The surface that the binder covered was a mostly helical face of the C-terminal domain of Arabidopsis thaliana chloroplastic glutathione S-transferase L2, a hydrophobic patch bordered by charged and polar residues. The binder was an 87-residue minibinder.

Target sequence: NKVPALEHNNRVLGESLDLIKYIDTNFEGPSLTPDGLEKQVVADELLSYTDSFSKAVRSTLNGTDTNAADVAFDYIEQALSKFNEGPFFLGQFSLVDVAYAPFIERFRLILSDVMNVDITSGRPNLALWIQEMNKIEAYTETRQDPQELVERYKRRV

Starting binder: SSMERFEKKLEKIKDKFSDQRKQNLLFLTRILKTIYEKQKDKDGKEIISKAIKSEIKFLKRLFKGHENLEELLKIFEEFNEEVMNEN

Modelled complex:
Amino acid sequence: NKVPALEHNNRVLGESLDLIKYIDTNFEGPSLTPDGLEKQVVADELLSYTDSFSKAVRSTLNGTDTNAADVAFDYIEQALSKFNEGPFFLGQFSLVDVAYAPFIERFRLILSDVMNVDITSGRPNLALWIQEMNKIEAYTETRQDPQELVERYKRRV
Amino acid sequence: SSMERFEKKLEKIKDKFSDQRKQNLLFLTRILKTIYEKQKDKDGKEIISKAIKSEIKFLKRLFKGHENLEELLKIFEEFNEEVMNEN
Repeated sequence: NKVPALEHNNRVLGESLDLIKYIDTNFEGPSLTPDGLEKQVVADELLSYTDSFSKAVRSTLNGTDTNAADVAFDYIEQALSKFNEGPFFLGQFSLVDVAYAPFIERFRLILSDVMNVDITSGRPNLALWIQEMNKIEAYTETRQDPQELVERYKRRV
Repeated sequence: SSMERFEKKLEKIKDKFSDQRKQNLLFLTRILKTIYEKQKDKDGKEIISKAIKSEIKFLKRLFKGHENLEELLKIFEEFNEEVMNEN
């Protein structure tokens, strides 16, 4: 699964942003090796899924489908187990993580406040992903105040 | 700098996007800024350009169908041109 926690401190800490690895993962890669081609296919699938993911969670929040969010987060949990060289969707940090970050962050806060649901319960890969994303300054500096985000949702602003 | 001009252009249009897409754009911009700051003094414009081009490909996929996608891509493309044309 994931690289073992005792193997390398930098991997355990989820390195805030390793620019060389980011560039290597996203830019060229990969079409000459089986791993690169697989990551490209998985990335395409995950990016295409973002709209369905959002719709599924919203349908649970609005009462239309009580199980849709659970199914969606189970899919995310399974997707995060696909590559074992790190905690991110493609193993190493990539643009797939960028795509999902604001959706997962927003839905985690809203589901917790509105429905008393902890999306990480039973989902250790998702829990680790959130923990490692919180270490990336480029991401956390874009974040809205959690309390303000939830209050805006409640007002539907 | 070319980075400052890029940020200024993005600031003018960011409110045309939903909160989640705006956060995507801000995250992408911070990533590019980090790469730009680390590479600008090392003759690293090829690396910066590769990062910009990767984000362009990403935006075409993630923002497909958005009415402001072409304007957004132009801002990124101009940044790439400015980076590559610096001597």

All structures and outcomes here were computed, so each verdict came from a prediction and not from an assay.

At the start, the binder's second helix laid Q20, Q23, F27, L28 and I31 along a stretch of target that included F93, V98, P102, F103 and Y139. Its third helix set F58 and L62 near the target's A99. Salt bridges joined binder D19 to target R152, binder R30 to target E141, and binder R61 to target D44. Every mutation below was made in the binder, on the running best.

Round 1 tried Q23L+I35M+A51V, which was predicted to be very harmful for binding to the target. Binder Q23 had packed against target P102 and hydrogen-bonded to T142, a bond that leucine cannot make. Binder I35 had touched the target's L19 and I23, and binder A51 the target's F27. The variant could not be placed reliably, and no one mutation could be blamed. The starting design remained the running best.

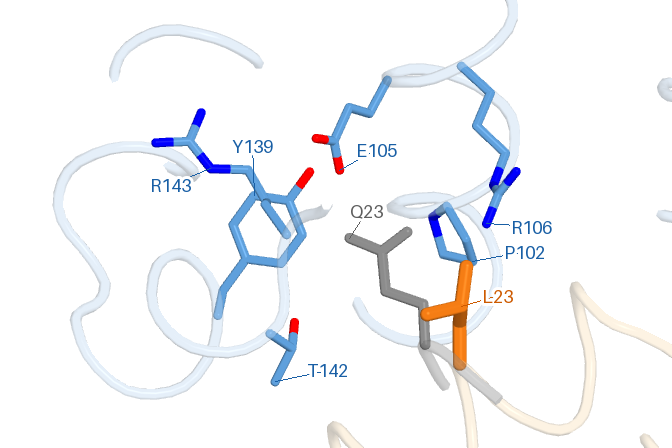
Q23L is shown near target P102, R106 and T142, with the old side chain in gray, the new one in orange and target residues in blue. These views use one predicted model apiece and draw its polar contacts as dashes; the text follows the consensus of the predictions, so the two can differ.

Round 2 brought Q20E+F27L+R30E+L62Q, and predicted binding went up. Binder E20 kept the glutamine's packing and added salt bridges to target R58 and R106, while binder Q62 hydrogen-bonded to target T50. On the other hand, binder L27 no longer reached target F93, M133 or I136, and binder E30 replaced a salt bridge to target E141 with a like-charge pairing. The new polar contacts may have outweighed these losses, though the mutations were not separated. This became the running best.

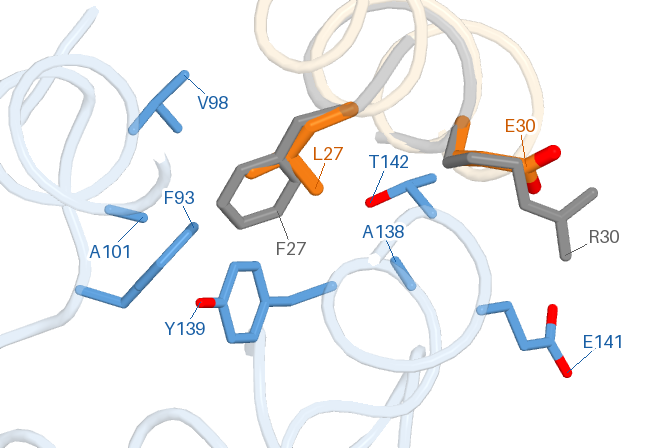
F27L and R30E are shown with target F93, V98, A138, Y139 and E141.

In round 3, E30K rendered the binder far less potent in the prediction. Lysine made the expected salt bridge with target E141, but the binder shifted. Its L26 left target T142, its L28 left V98, and its D19 lost a salt bridge to R106. One attractive charge pair apparently did not pay for a disturbed fit along the helix, and E30 stayed.

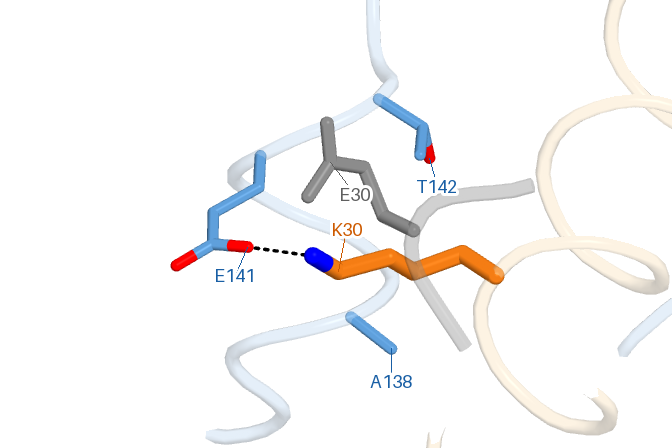
E30K is shown with target A138, E141 and T142.

Round 4 tested L28K, and the modelled effect on binding was severely harmful. Binder L28 had rested against target V98, and with lysine there no dependable pose emerged. A charge pressed against valine sheds water without gaining a partner, which probably explained the loss. Leucine was kept.

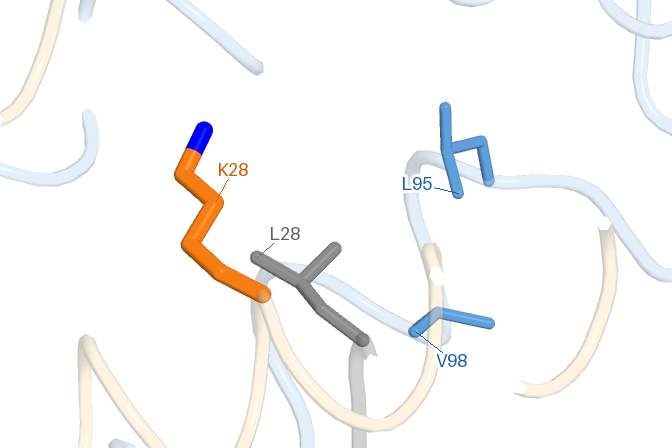
L28K is shown with target L95 and V98.

With F58G in round 5, computed binding went sharply down. The ring of binder F58 had covered target L95 and A99, and the glycine variant found no settled position on the target. Glycine removes the side chain and also tends to weaken a helix, so either effect could have contributed. F58 was retained.

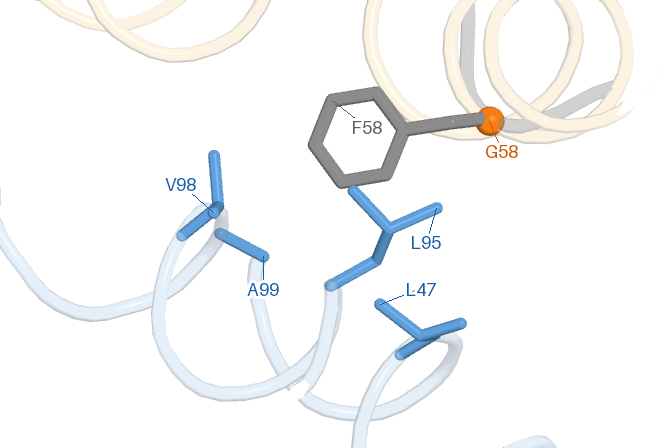
F58G, laid onto the earlier design's pose, is shown with target L47, L95, V98 and A99.

Round 6 introduced N24I, which rendered the binder more potent as modelled. Binder N24 had only grazed target V98, A99 and P102, whereas isoleucine packed against P102. A nonpolar side chain probably suited this nonpolar spot better than an amide. Binder Q23 also gained a hydrogen bond to target R106, although binder D19 and E20 lost their salt bridges to it. I24 joined the running best.

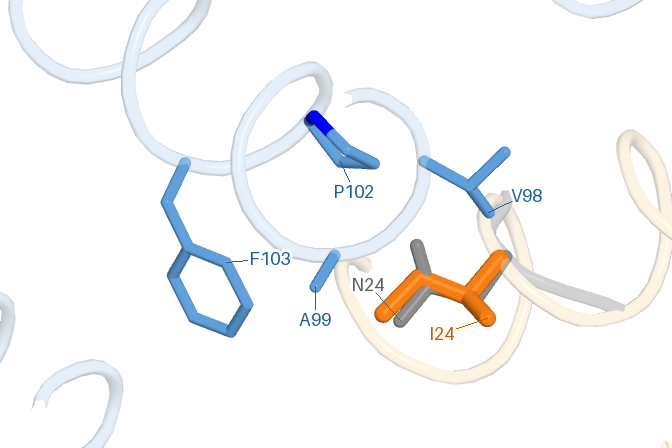
N24I is shown with target V98, A99, P102 and F103.

Round 7 combined L27F+T34E+Q62F, a set predicted to be beneficial for binding. The restored binder F27 again reached target F93, M133 and I136. Binder F62 traded the glutamine's hydrogen bonds for packing on target L47, T50 and A99, while binder E34 gave up the threonine's contact with target L19 and merely brushed R11. Binder D19 regained target R106 and bonded to Q144. Fuller hydrophobic coverage was a plausible cause, but no mutation was isolated. All three were carried forward.

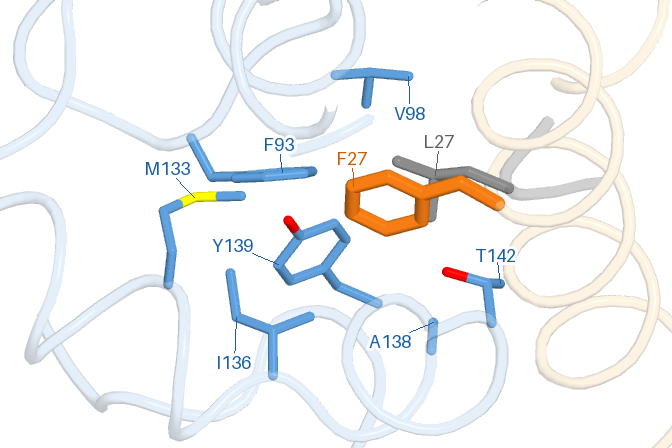
L27F is shown with target F93, V98, M133, I136, A138 and Y139.

In round 8, with I24R+E30K+F62L, predicted binding fell steeply. Binder R24 hydrogen-bonded to the backbone of target A99 but left V98 and brought a charge onto the hydrophobic patch. Binder L62 fell short of target A99, and binder K30 again paired with target E141. Since E30K had already done badly alone, the other two could not be judged separately. None was kept.

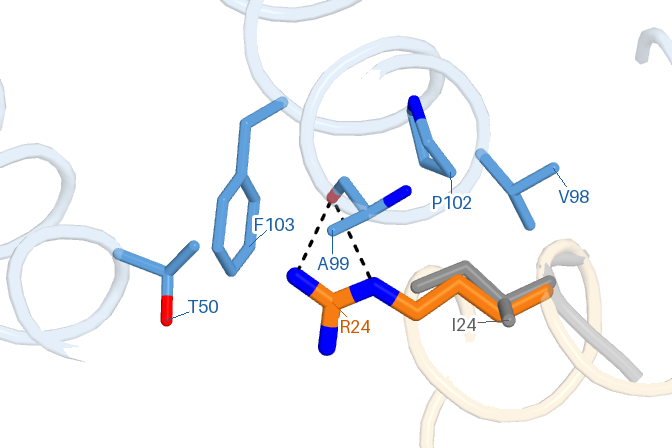
I24R is shown with target V98, A99, P102 and F103.

Round 9 applied E20K+L26D+E30D+K38L, rendering the binder much less potent by computation. No trustworthy pose remained to inspect. Judging from the old contacts, binder K20 would have faced target R58 with a like charge, and binder D26 would have put an acid where leucine packed on target T142. Binder positions 30 and 38, which had touched target A138 and L19 respectively, might also have contributed. The running best stood.

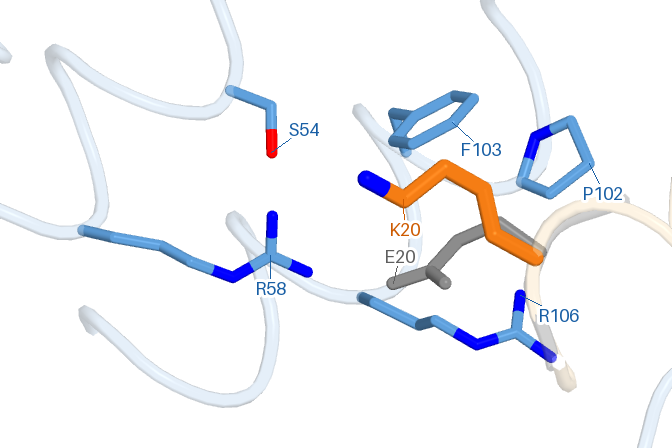
E20K, laid onto the earlier design's pose, is shown with target R58, P102, F103 and R106.

Round 10 tried E20Q+E34T+F62L, which was computed to be strongly harmful to binding. Binder Q20 lost the salt bridge to target R58, binder L62 held target A99 but released L47 and T50, and binder T34 made no lasting contact. Binder Q23 also lost its hydrogen bonds to target R106 and T142. Polar contacts and packing thinned together, so the cause could not be narrowed down, and the set was dropped.

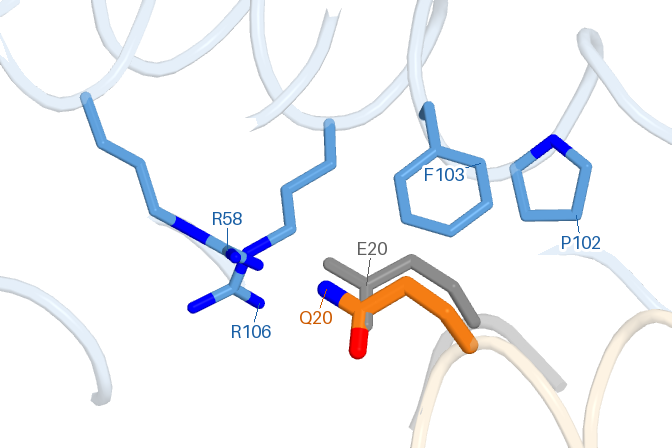
E20Q is shown with target R58, P102, F103 and R106.

With I24L+I35F+K50F in round 11, modelled binding dropped a long way. Binder L24 kept target V98 but lost A99 and P102. The new rings found partners, binder F35 on the target's I23, F27 and L32 and binder F50 on its L19, I20, I23 and L32. The binder moved, however, and its D19 lost target R106 and Q144. The added bulk may have drawn it out of register. Nothing was carried forward.

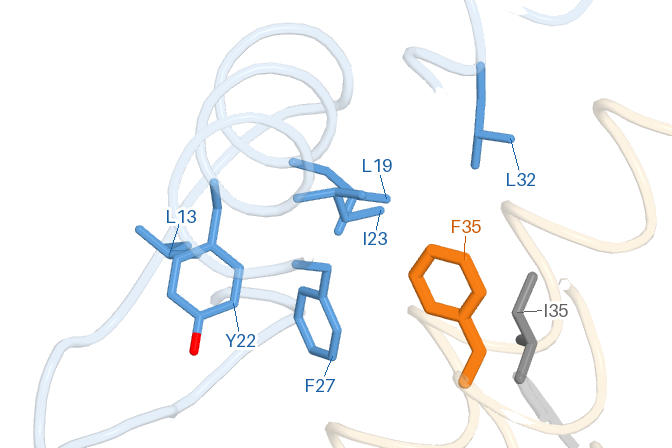
I35F is shown with target L19, Y22, I23, F27 and L32.

In round 12, L26M+E34H+F58L+F62P left the binder far less potent in the model. Binder M26 still touched target T142, and binder H34 had no stable partner. Binder L58 lost target A99, binder P62 only skimmed target T50, and the pose changed. Removing both rings from the third helix, and inserting a proline that can break a helix, seemed the likeliest cause. The running best was unchanged.

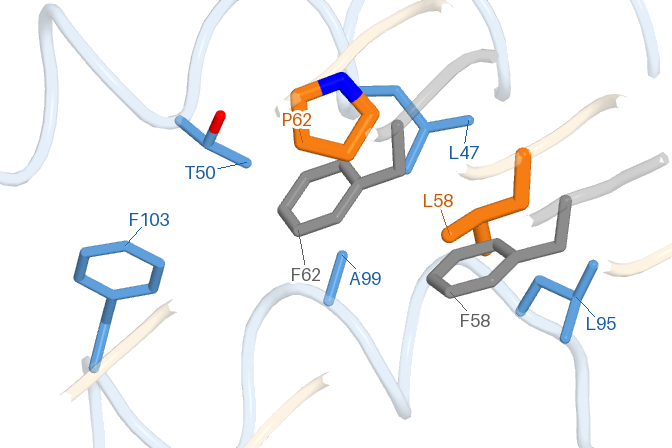
F58L and F62P are shown with target L47, T50, L95 and A99.

Round 13 tested I24W+F27W+I31F+K50Q, and the predicted harm to binding was large. Binder W24 made backbone hydrogen bonds to target V98 and A99, but binder W27 lost target F93, I136 and A138. Binder F31 exchanged target Y22 for V98, and binder Q50 came away from the target's F27. The binder was displaced, and its D19 lost target R106, Q144 and R152. The larger rings probably overfilled the site together, and the set was discarded.

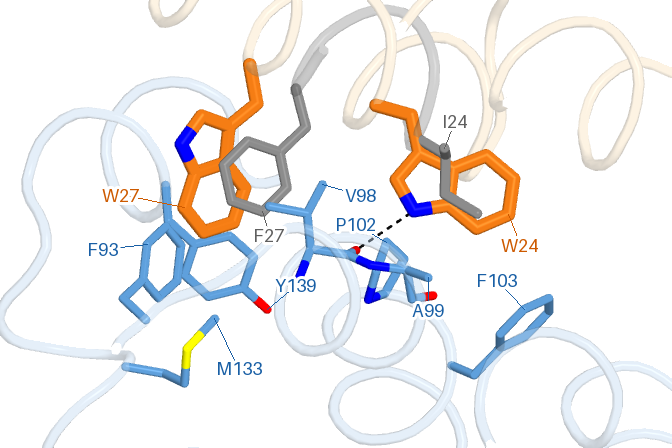
F27W and I24W are shown with target F93, V98, A99, P102, M133 and Y139.

Round 14 brought F27L+K38S+K53L+F58Q, and computed binding went far down. The variant had no credible pose. Binder K38 had touched target L19 and binder K53 had lacked a steady partner, while binder F27 and F58 had been packed against hydrophobic surface. Leucine at 27 had been tolerated in round 2, so the polar glutamine at 58, or the combination, was more suspect. The running best held.

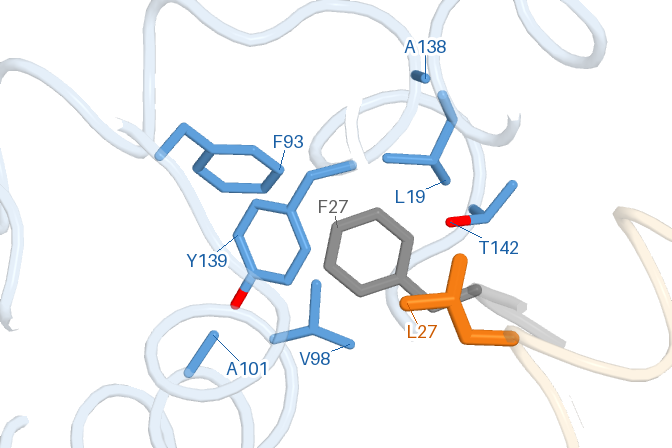
F27L is shown with target F93, V98, A138 and Y139.

In round 15, E20Q alone rendered the binder much less potent, as predicted by the model. Binder Q20 still packed on target P102, F103 and R106, but the salt bridge to R58 was gone. The pose shifted, separating binder D19 and Q23 from their polar contacts with target R106. Because glutamine and glutamate have nearly the same shape, this pointed to the negative charge as what mattered. E20 stayed.

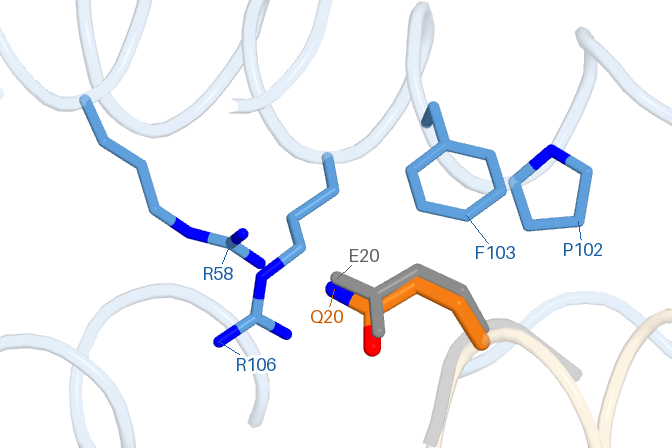
E20Q is shown with target R58, P102, F103 and R106.

Round 16 tried Q23M, which was modelled as harmful to binding. Binder Q23 had hydrogen-bonded to target E105, R106 and T142. Methionine could offer only packing, against target P102, R143 and Q144, and as the binder moved, its I31 and I35 lost target Y22 and L19 respectively. This polar site appeared to need an amide's donor and acceptor, so glutamine was kept.

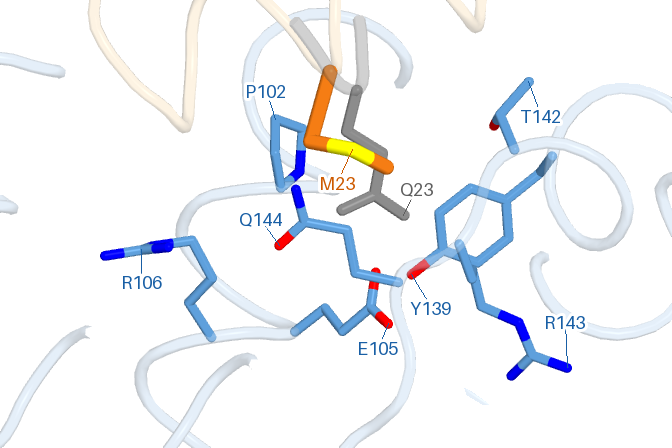
Q23M is shown with target P102, E105, R106, T142, R143 and Q144.

With E20Y+I24L+E55V in round 17, predicted binding went down. Binder Y20 packed on target F103 but had no salt bridge to R58, binder L24 lost target A99, and binder V55 lost the glutamate's faint touch on target Y22. The pose shifted, and binder Q23 left target T142. Losing the acid at 20 fitted the earlier results, though it was not isolated here. The set was not adopted.

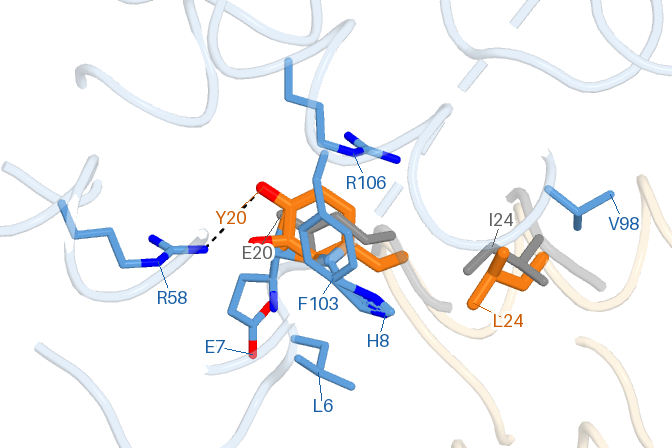
E20Y and I24L are shown with target R58, V98, F103 and R106.

The best design overall was the one from round 7, which differed from the start by Q20E+N24I+R30E+T34E+L62F. It was predicted to bind far better than the starting design, and its modelled interface was confident.

Final binder: SSMERFEKKLEKIKDKFSDERKQILLFLTEILKEIYEKQKDKDGKEIISKAIKSEIKFLKRFFKGHENLEELLKIFEEFNEEVMNEN

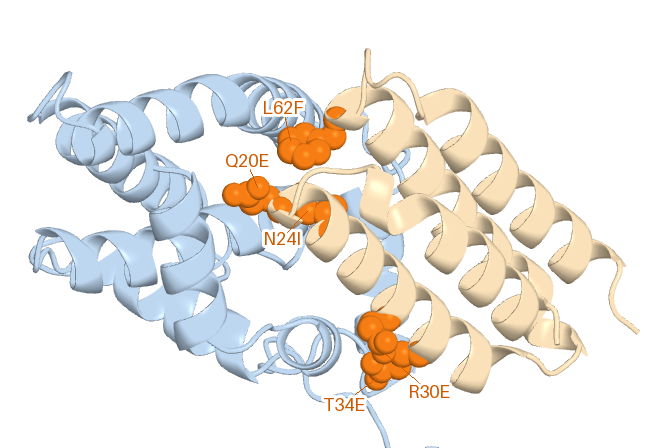
The whole final complex is shown with the target in pale blue, the binder in pale orange, and side chains that differ from the start as orange spheres.

The predictions favored a hydrophobic center with specific polar contacts beside it. On the binder, that meant isoleucine at 24 and leucine at 28 against the target's V98 region, and phenylalanine at 58 over target L95 and A99, each supported by a single mutation. Phenylalanine at 27, reaching target F93, M133 and Y139, and at 62, against target L47 and T50, was favored only in combination. On the polar side, the predictions favored an acid at binder 20 facing target R58, and glutamine at binder 23 among target E105, R106 and T142. Binder D19 and R61 supplied salt bridges at the edges but were never varied.

The predictions disfavored lysine at binder 28, glycine at 58, a neutral or positive residue at 20, and a hydrophobic one at 23. They also went against several bulky rings added at once, and against lysine at binder 30 despite its salt bridge to target E141. New contacts generally did not pay when they came with a shift of the binder that broke the existing ones.